Designing a minibinder against a Neobacillus SMP-30/gluconolactonase/LRE family protein

The binder covers a patch of β-strands and an adjoining loop on the target, a Neobacillus SMP-30/gluconolactonase/LRE family protein, shown here as what may be a single domain. All structures and outcomes are computed predictions, untested by experiment.

Target sequence: MTRERTTIVDSYDGKPLNGLNDLIFDQSGGLYFTEPMGSSATKPVGRVFYLPPNNREPILFLEGIAYPNGIAISANGQRVYISEFATNRIISVPSKEAKDARETPFCLRSI

Starting binder, 90 residues: MEIKELKKGRVEFIFTDEEMKALKELKKEFKGKKVESIEEFIEFVDNRDVSKEEKKLANKMRKYYKKNKNNPVVRQAIDDFVAAMLSAAQ

Predicted complex (target, then binder):
């Protein structure tokens, strides 16, 4: 039967998601997406979320971003790149796909 | 241009307004091209009639790459930046 609309993700932490801008799938079928709405250099409230494959519950991946307007994944899937329009900054962080390599205890609190 | 290595494997590239304009122009030059490393990027720029600002930016990235010879995190981030951000991003 026809579905009116397919919503991949519409909320996080009990609040609606608004102003999603860019998205990309990783090799496992997980989804990164940006939420730049309302953010600027003086109000860096932009966020990036990750939705694991076959899941409706997004994980907060990055926050405190001044208008995240582009997202890319490295060819080997190990790094995610976010362009921060408001500040001329490109942020590179380890991806979710390299989970075991990235969860060493010494780095957990230092962001 | 500045490249900062932070905790938890985070790397940040910070550009001046002039450098961002040069990146935008370089992105147009790379449209439809597959460039996967800093070496390929430099070769591409050397074989093209690109602006003075574009050449300066490419040379700064090359210098950071050579300066960080023993830092695989920063070197990989530069290679990934060229491949992901200049070829596909935005």
């Amino acid at each position: 039967m026809t579905r009116e609309r397919t919503t991949i993700v519409d909320s996080y932490d009990g609040k609606p998601l608004n102003g999603l801008n860019d998205l990309i799938f990783d090799q496992s079928g997980g989804l990164y997406f940006t939420e730049p709405m309302g953010s600027s250099a003086t109000k860096p409230v932009g966020r990036v979320f990750y939705l694991p494959p076959n899941n409706r519950e997004p994980i907060l991946f990055l926050e405190g971003i001044a208008y995240p307007n582009g997202i890319a994944i490295s060819a080997n899937g190990q790094r995610v790149y976010i362009s921060e329009f408001a500040t001329n900054r490109i942020i590179s962080v380890p991806s979710k796909e390299a989970k075991d390599a990235r969860e060493t205890p010494f780095c957990l609190r230092s962001i | 241009m500045e490249i900062k290595e932070l905790k938890k494997g985070r790397v940040e590239f910070i550009f001046t307004d002039e450098e961002m304009k040069a990146l935008k122009e370089l992105k147009k030059e790379f449209k439809g091209k597959k460039v996967e490393s800093i070496e390929e990027f430099i070769e591409f720029v050397d074989n093209r009639d690109v602006s003075k600002e574009e050449k300066k930016l490419a040379n700064k990235m090359r210098k950071y790459y050579k300066k960080n010879k023993n830092n695989p995190v920063v070197r990989q981030a530069i290679d990934d930046f060229v491949a992901a951000m200049l070829s596909a991003a935005q």

The binder's second strand pairs with the target strand from N88 to S92 through the backbones of V11, F13 and F15. Its fourth helix rests against target S74, Y81 and I90. Each variant is made from, and compared with, the best design so far. Substitutions are always in the binder and are discarded unless said to be kept.

1. Problem: K8H, R10W and M20L would impair recognition of the target. True? Solution: True, predicted recognition is greatly impaired. Binder strand residue R10 lay on target I91 and V93, near the like-charged R89. Tryptophan instead reaches target L62, V93, F106 and L108. In the binder's loop, H8 gains a hydrogen bond to target R102, while L20 still touches target N88. These seemingly favorable contacts do not explain the loss.

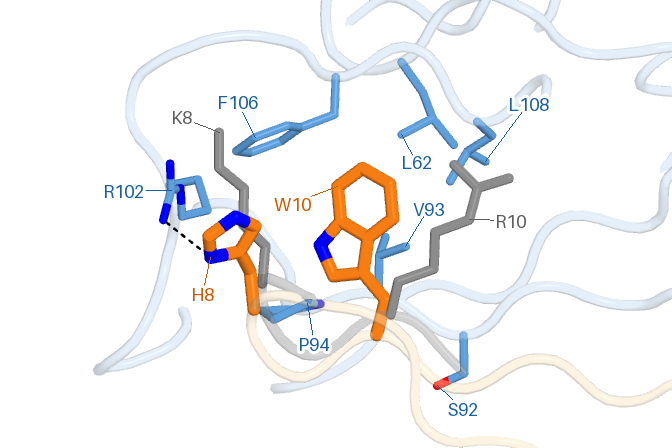
R10W and K8H near target V93, R102 and F106, with old side chains gray, new ones orange and target residues blue. Each close-up shows one of several predicted models, with close polar atoms joined by dashes; some don't hold up in repeat predictions, and the text doesn't count them.

2. Problem: After K7R, R10N and D80N, does the binder attach better? Solution: No, it is predicted to attach less well. Binder R7 and N10 both reach target F106, but position 10 leaves target I91. In the fourth helix, N80 loses the hydrogen bond that aspartate made to target Y81. Either loss could contribute.

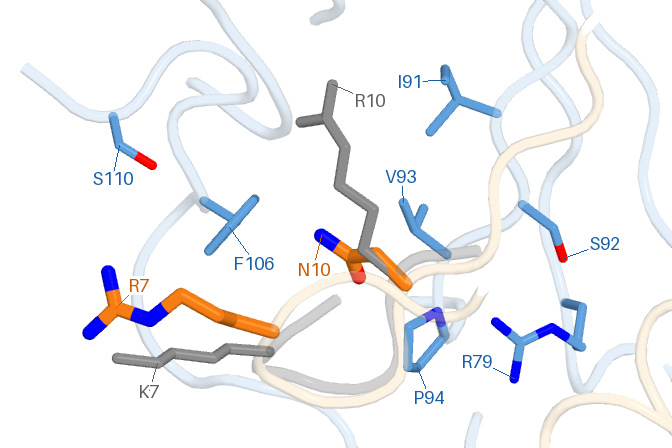
R10N and K7R near target I91, V93 and F106.

3. Problem: Would you expect K8R, R10K and F81M to destabilise the complex? Solution: Yes, it is likely destabilised. Binder K10 remains a positive charge near target R89 and trades target V93 for L108. Binder R8 meets target F106, and M81 touches target I90 as phenylalanine did. No single cause stands out.

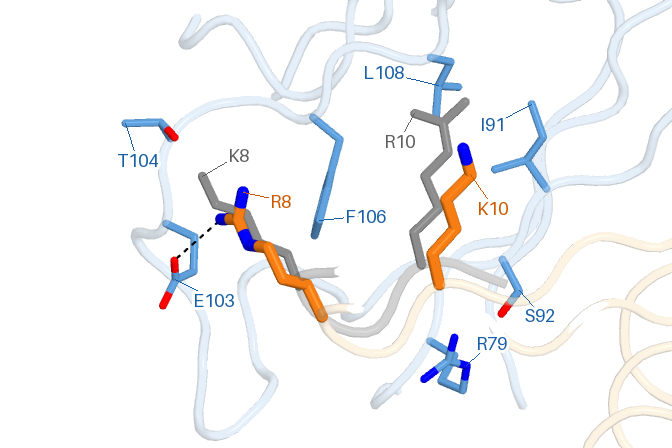
R10K and K8R near target I91, F106 and L108.

4. Problem: F13V, M20L and V73W would impair recognition. True? Solution: True, predicted recognition falls sharply. Binder V13 preserves the backbone bond to target I90 but loses the phenyl ring's contact with it, plausibly weakening the strand pairing. Binder L20 stays on target N88, bulky W73 reaches target C107, and the pose shifts.

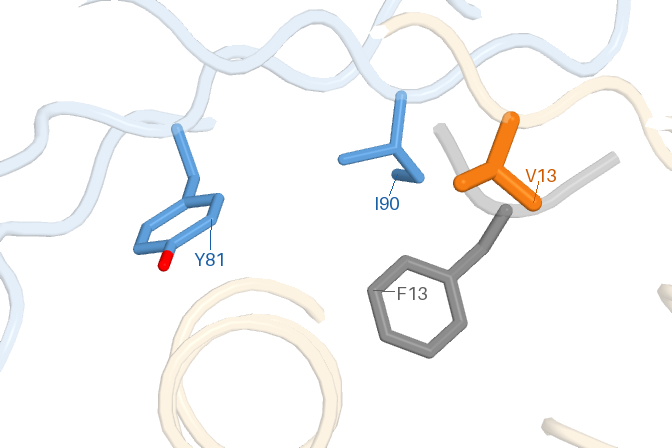
F13V beside target Y81 and I90.

5. Problem: Do R10E and F13M make the binder attach better? Solution: No, predicted attachment is much poorer. Binder E10 removes the like-charge pairing with target R89 and forms a salt bridge to target R102, but leaves I91. Binder M13 retains only the backbone bond to target I90. The new bridge apparently cannot offset the lost hydrophobic contacts.

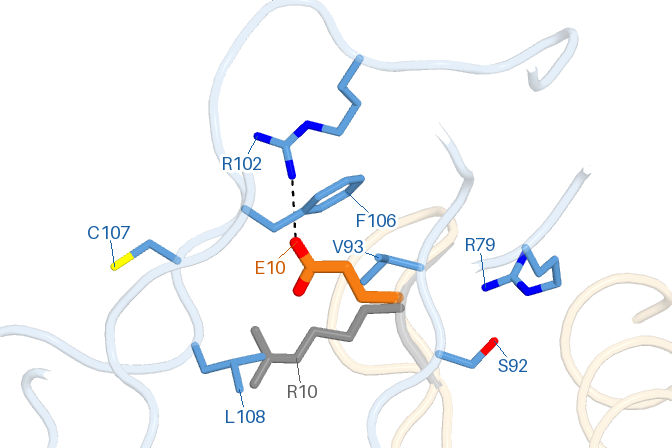
R10E near target V93, R102 and F106.

6. Problem: Would you expect G9E and F81L to destabilise the complex? Solution: No, it is likely stabilised, and both are kept. Binder loop residue G9 offered only a backbone hydrogen bond to target R79. Glutamate retains it, adds salt bridges to target R79 and R102, and rests on P94. Binder L81 only grazes target I90, and binder D80 leaves target S74. An acid between two arginines is the likelier source of the gain, though it is not tested alone.

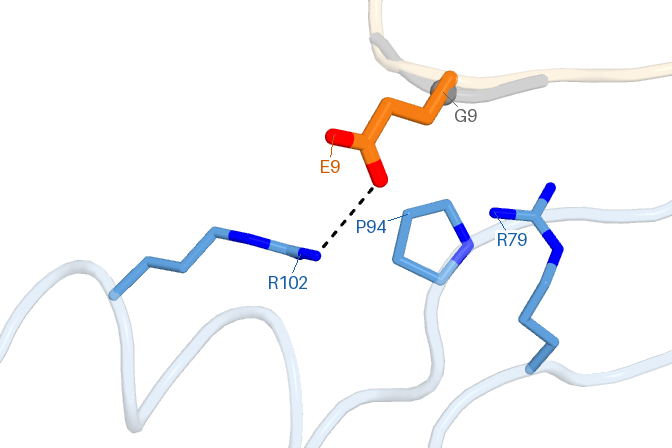
G9E with target R79, P94 and R102.

7. Problem: K8R, E12S and D17N would impair recognition. True? Solution: True, predicted recognition is severely impaired, and no reliable binding position emerges. Binder E12 had a salt bridge to target R89, which serine cannot make, and binder D17 had a hydrogen bond to target N88. Binder K8 hardly contributed contacts, so removing the two acids is the likelier cause.

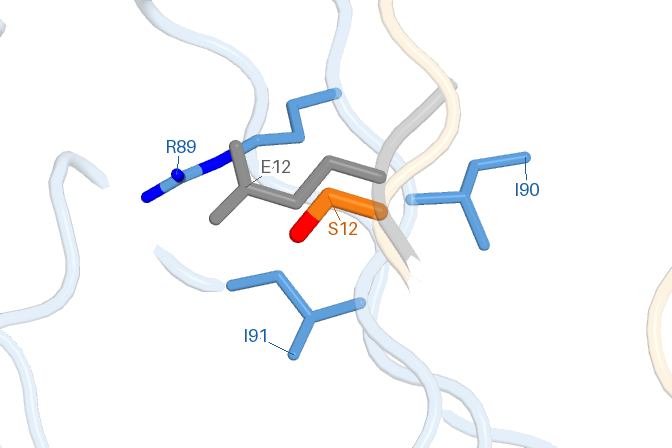
E12S beside target R89, I90 and I91.

8. Problem: Is attachment better after R10K, I14M and F15T? Solution: No, it is predicted to be far worse, with no dependable pose. All three alter the pairing strand, where binder R10 covered target I91 and V93, I14 lay on target R89, and F15 on target N88 and I90. Small, polar threonine probably covers less than the ring did, but its share is unknown.

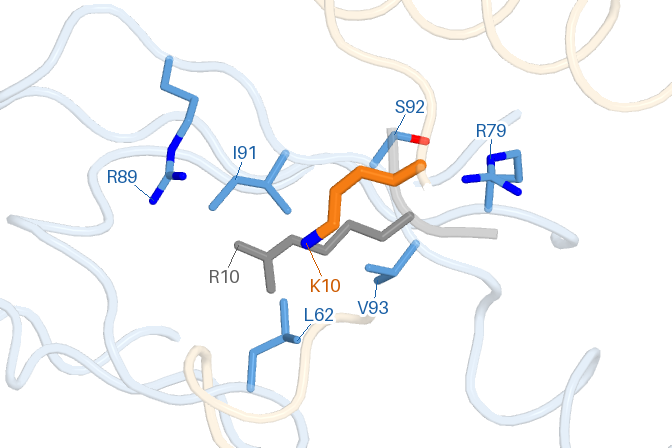
R10K overlaid on the earlier design's pose, near target R89, I91 and V93.

9. Problem: Would you expect E9K, E12N and F15G to destabilise the complex? Solution: Yes, likely severely, and the binder's placement becomes uncertain. Lysine puts a positive charge where binder E9 bridged target R79 and R102. Asparagine removes the charge facing target R89, and glycine strips away the ring on target I90. Any of these could be costly.

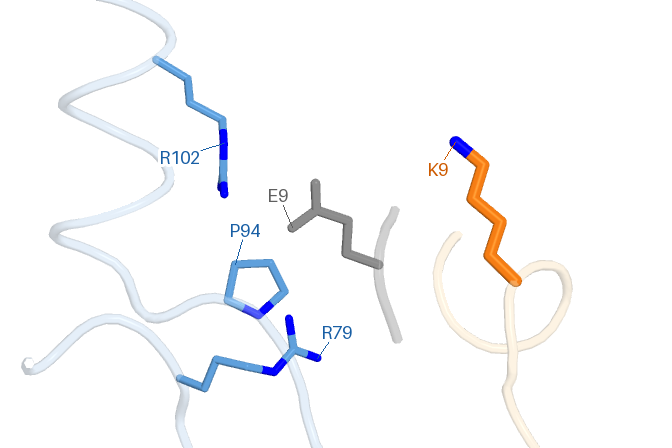
E9K overlaid on the earlier design's pose, near target R79, P94 and R102.

10. Problem: A77V and D80L would impair recognition. True? Solution: True, predicted recognition declines. Both enlarge the nonpolar face of the fourth helix. Binder V77 gains contact with target R79, while L80 touches target S74, R79 and Y81 but loses aspartate's hydrogen bond to Y81. Greasy bulk may suit this fairly polar patch poorly.

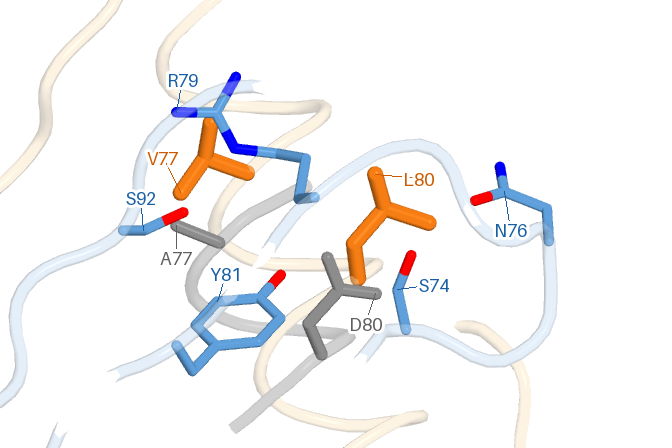
D80L and A77V near target S74, R79 and Y81.

11. Problem: Does the binder attach better with K8L, E9F and E12D? Solution: No, it is predicted to attach far less well. Binder F9 lies on target P94 and P105 but forfeits both salt bridges, and the pose shifts. Binder D12 still bridges target R89, and L8 remains marginal, which points toward the lost charge at position 9.

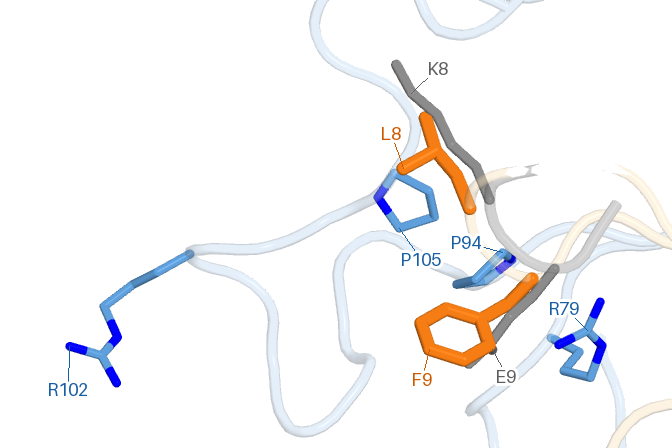
E9F and K8L near target R79, P94, R102 and P105.

12. Problem: Would you expect E9K, F13R and D17S to destabilise the complex? Solution: Yes, likely by a wide margin, and no trustworthy pose remains. The binder gives up the acid facing target R79 and R102, the ring on target I90, and the aspartate bonded to target N88. Two new positive charges probably sit badly against this arginine-rich surface.

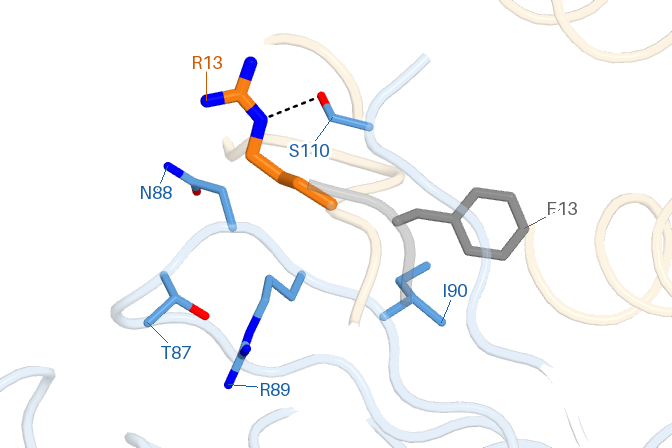
F13R near target N88, R89 and I90.

13. Problem: R10M and A77G would impair recognition. True? Solution: True, predicted recognition drops steeply. Binder M10 keeps the contacts with target I91 and V93 without a charge near R89, yet binder E9 loses its bridge to target R79. Binder G77 scarcely reaches target Y81 and may loosen its helix. The contacts only partly account for so large a drop.

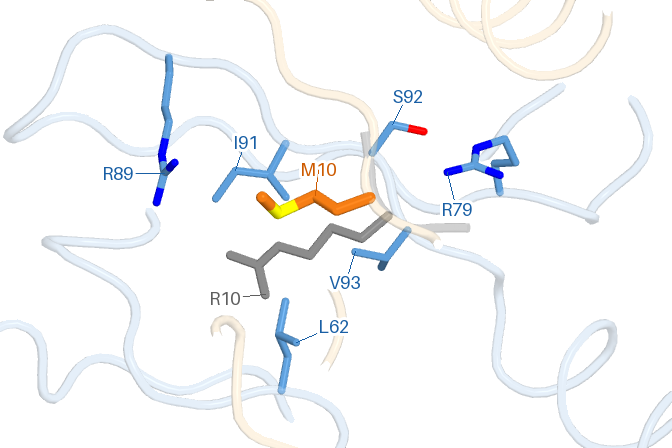
R10M near target R89, I91 and V93.

14. Problem: Do V73T, D80G and A83S improve attachment? Solution: Yes, it is predicted to improve, and all three are kept. Binder G80 gives up the hydrogen bond to target Y81, and T73 only brushes target R79, as valine did. Binder S83 hydrogen bonds to the backbone of target A75, where alanine made no steady contact. Binder E36 now touches target A75, and binder A77 meets target R79 and bonds through its backbone to target Y81. Removing the side chain at 80 may let the helix settle closer, although no substitution is isolated.

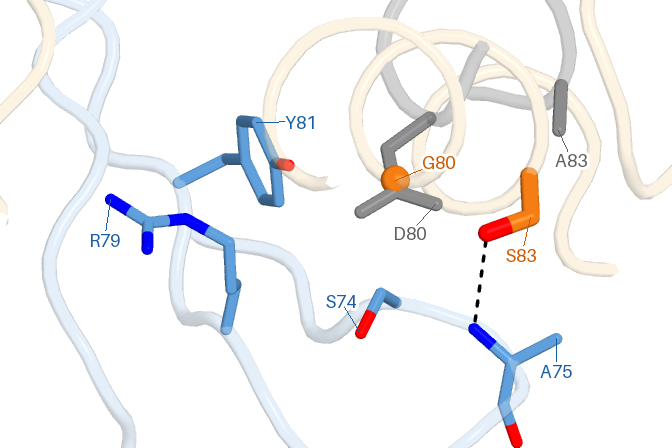
D80G and A83S near target S74, A75, R79 and Y81.

15. Problem: Would you expect E29K and Q76S to destabilise the complex? Solution: No, stability likely stays about the same. Binder position 29, in the first helix, makes no steady target contact with either charge. Binder position 76 only skims target R79 and Y81 before and after, so little seems to be at stake.

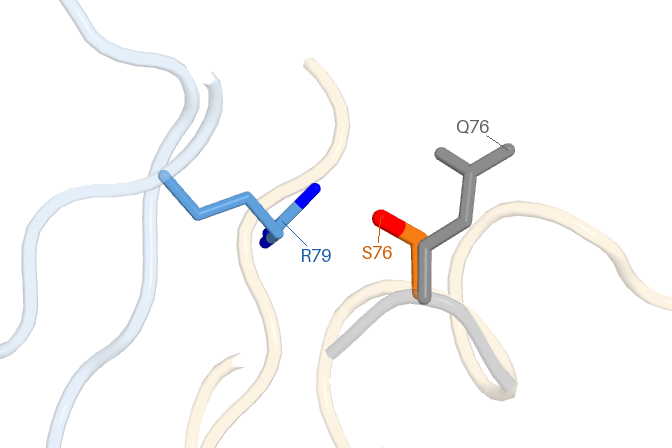
Q76S near target R79.

16. Problem: E36I, I38M and M85V would impair recognition. True? Solution: Not true; predicted recognition holds roughly steady. Binder V85 gains contact with target Y81 and I90, while I36 largely withdraws from target A75 and position 38 stays off the interface. The gains and losses may cancel, or may all be minor.

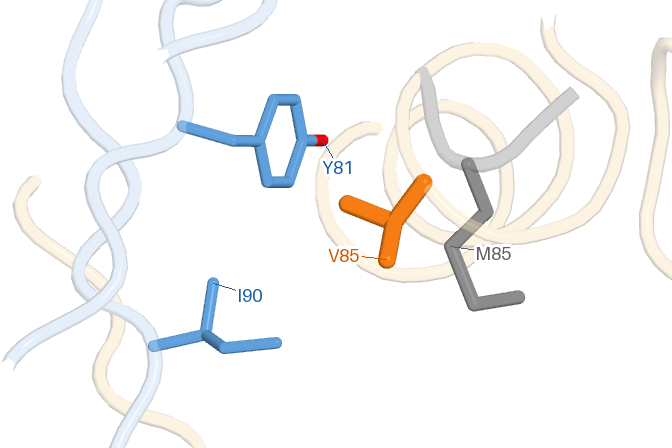
M85V beside target Y81 and I90.

17. Problem: Does the binder attach better after E9D, G80E and S83F? Solution: No, predicted attachment weakens. Binder D9 keeps the negative charge but loses the bridges to target R79 and R102, suggesting that it is too short. Binder E80 restores bulk against target S74 and Y81, and F83 touches target A75 without serine's hydrogen bond.

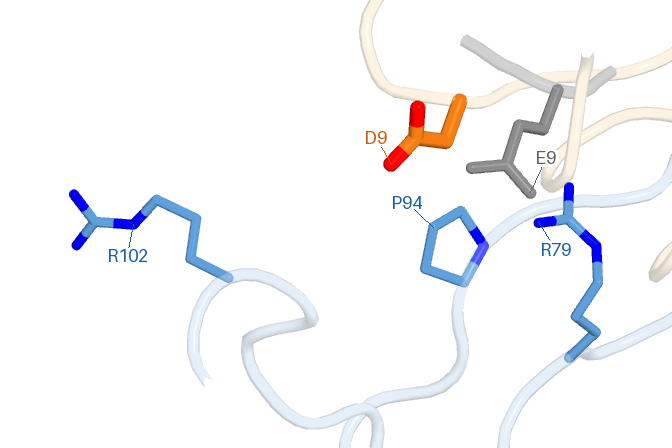
E9D with target R79, P94 and R102.

18. Problem: Would you expect R10Y, E12L and M20L to destabilise the complex? Solution: Yes, likely substantially. The binder takes a different pose, in which Y10 and L12 make the backbone bonds to target S92 and I90 formerly made by binder V11 and F13. The salt bridge to target R89 disappears, and binder L20 nearly leaves target N88. The strand appears to have slipped out of register.

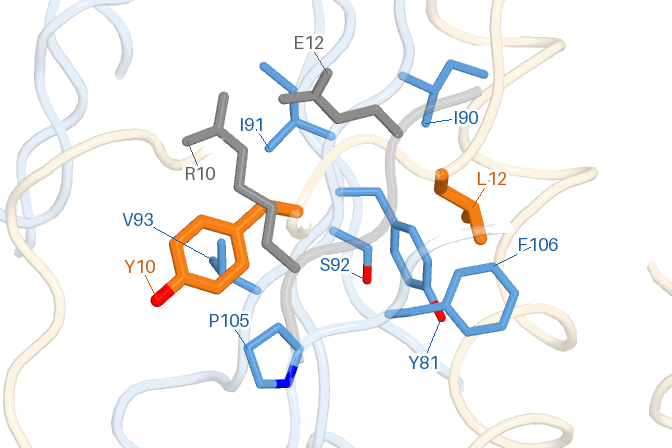
R10Y and E12L near target Y81, I90, S92 and V93.

19. Problem: I14D and A77V would impair recognition. True? Solution: True, predicted recognition is reduced. Binder D14 forms a salt bridge to target R89, where isoleucine simply rested, and V77 adds contact with target L108. However, the pose shifts and binder E9 loses both its bridges, which may outweigh those gains.

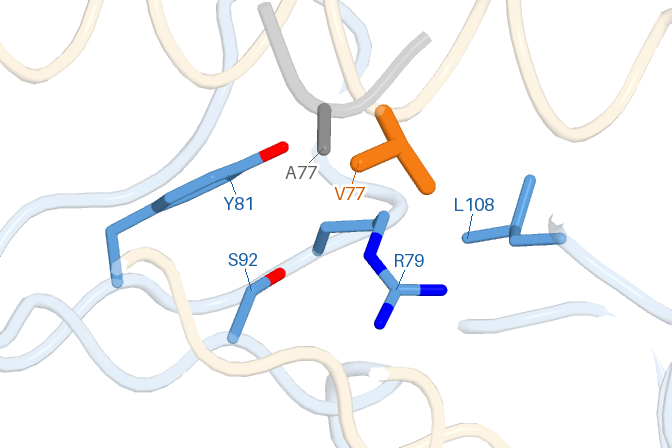
A77V near target R79, Y81 and L108.

The best design overall is variant 14, which carries G9E, V73T, D80G, F81L and A83S. It is predicted to bind better than the start, with a confidently modelled interface.

Final sequence: MEIKELKKERVEFIFTDEEMKALKELKKEFKGKKVESIEEFIEFVDNRDVSKEEKKLANKMRKYYKKNKNNPTVRQAIDGLVSAMLSAAQ

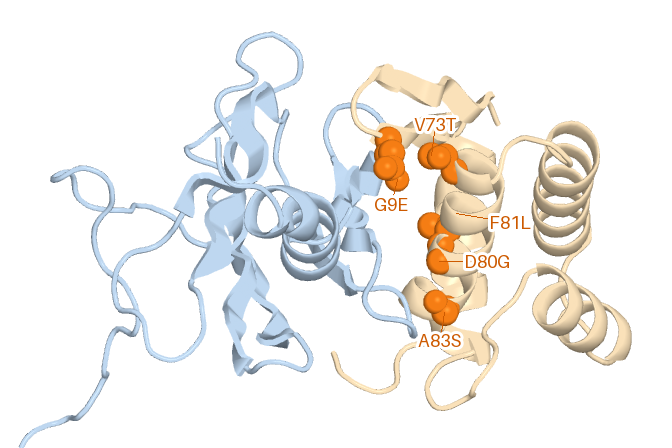
The final complex, with the target pale blue, the binder pale orange and side chains that differ from the start as orange spheres.

Because substitutions came in groups, the preferences at single positions are inferences. The predictions favor a binder strand paired with target S92, I90 and N88 through binder V11, F13 and F15, with the two phenyl rings covering target I90. They favor glutamate at binder position 9, long enough to reach target R79 and R102, an acid at 12 facing target R89, and D17 bonded to target N88. Binder R10 is worth retaining over target I91 and V93 despite the nearby positive charge, since every variant that replaces it fares worse.

In the fourth helix, the predictions favor small residues against target S74, A75, R79 and Y81: alanine at binder position 77, glycine at 80 and a hydrogen-bonding serine at 83, with leucine at 81 resting on target Y81 and I90. They argue against removing or reversing the charge at binder position 9, neutralising 12, replacing the rings at 13 and 15, crowding the helix, or gaining new contacts at the cost of the strand's register.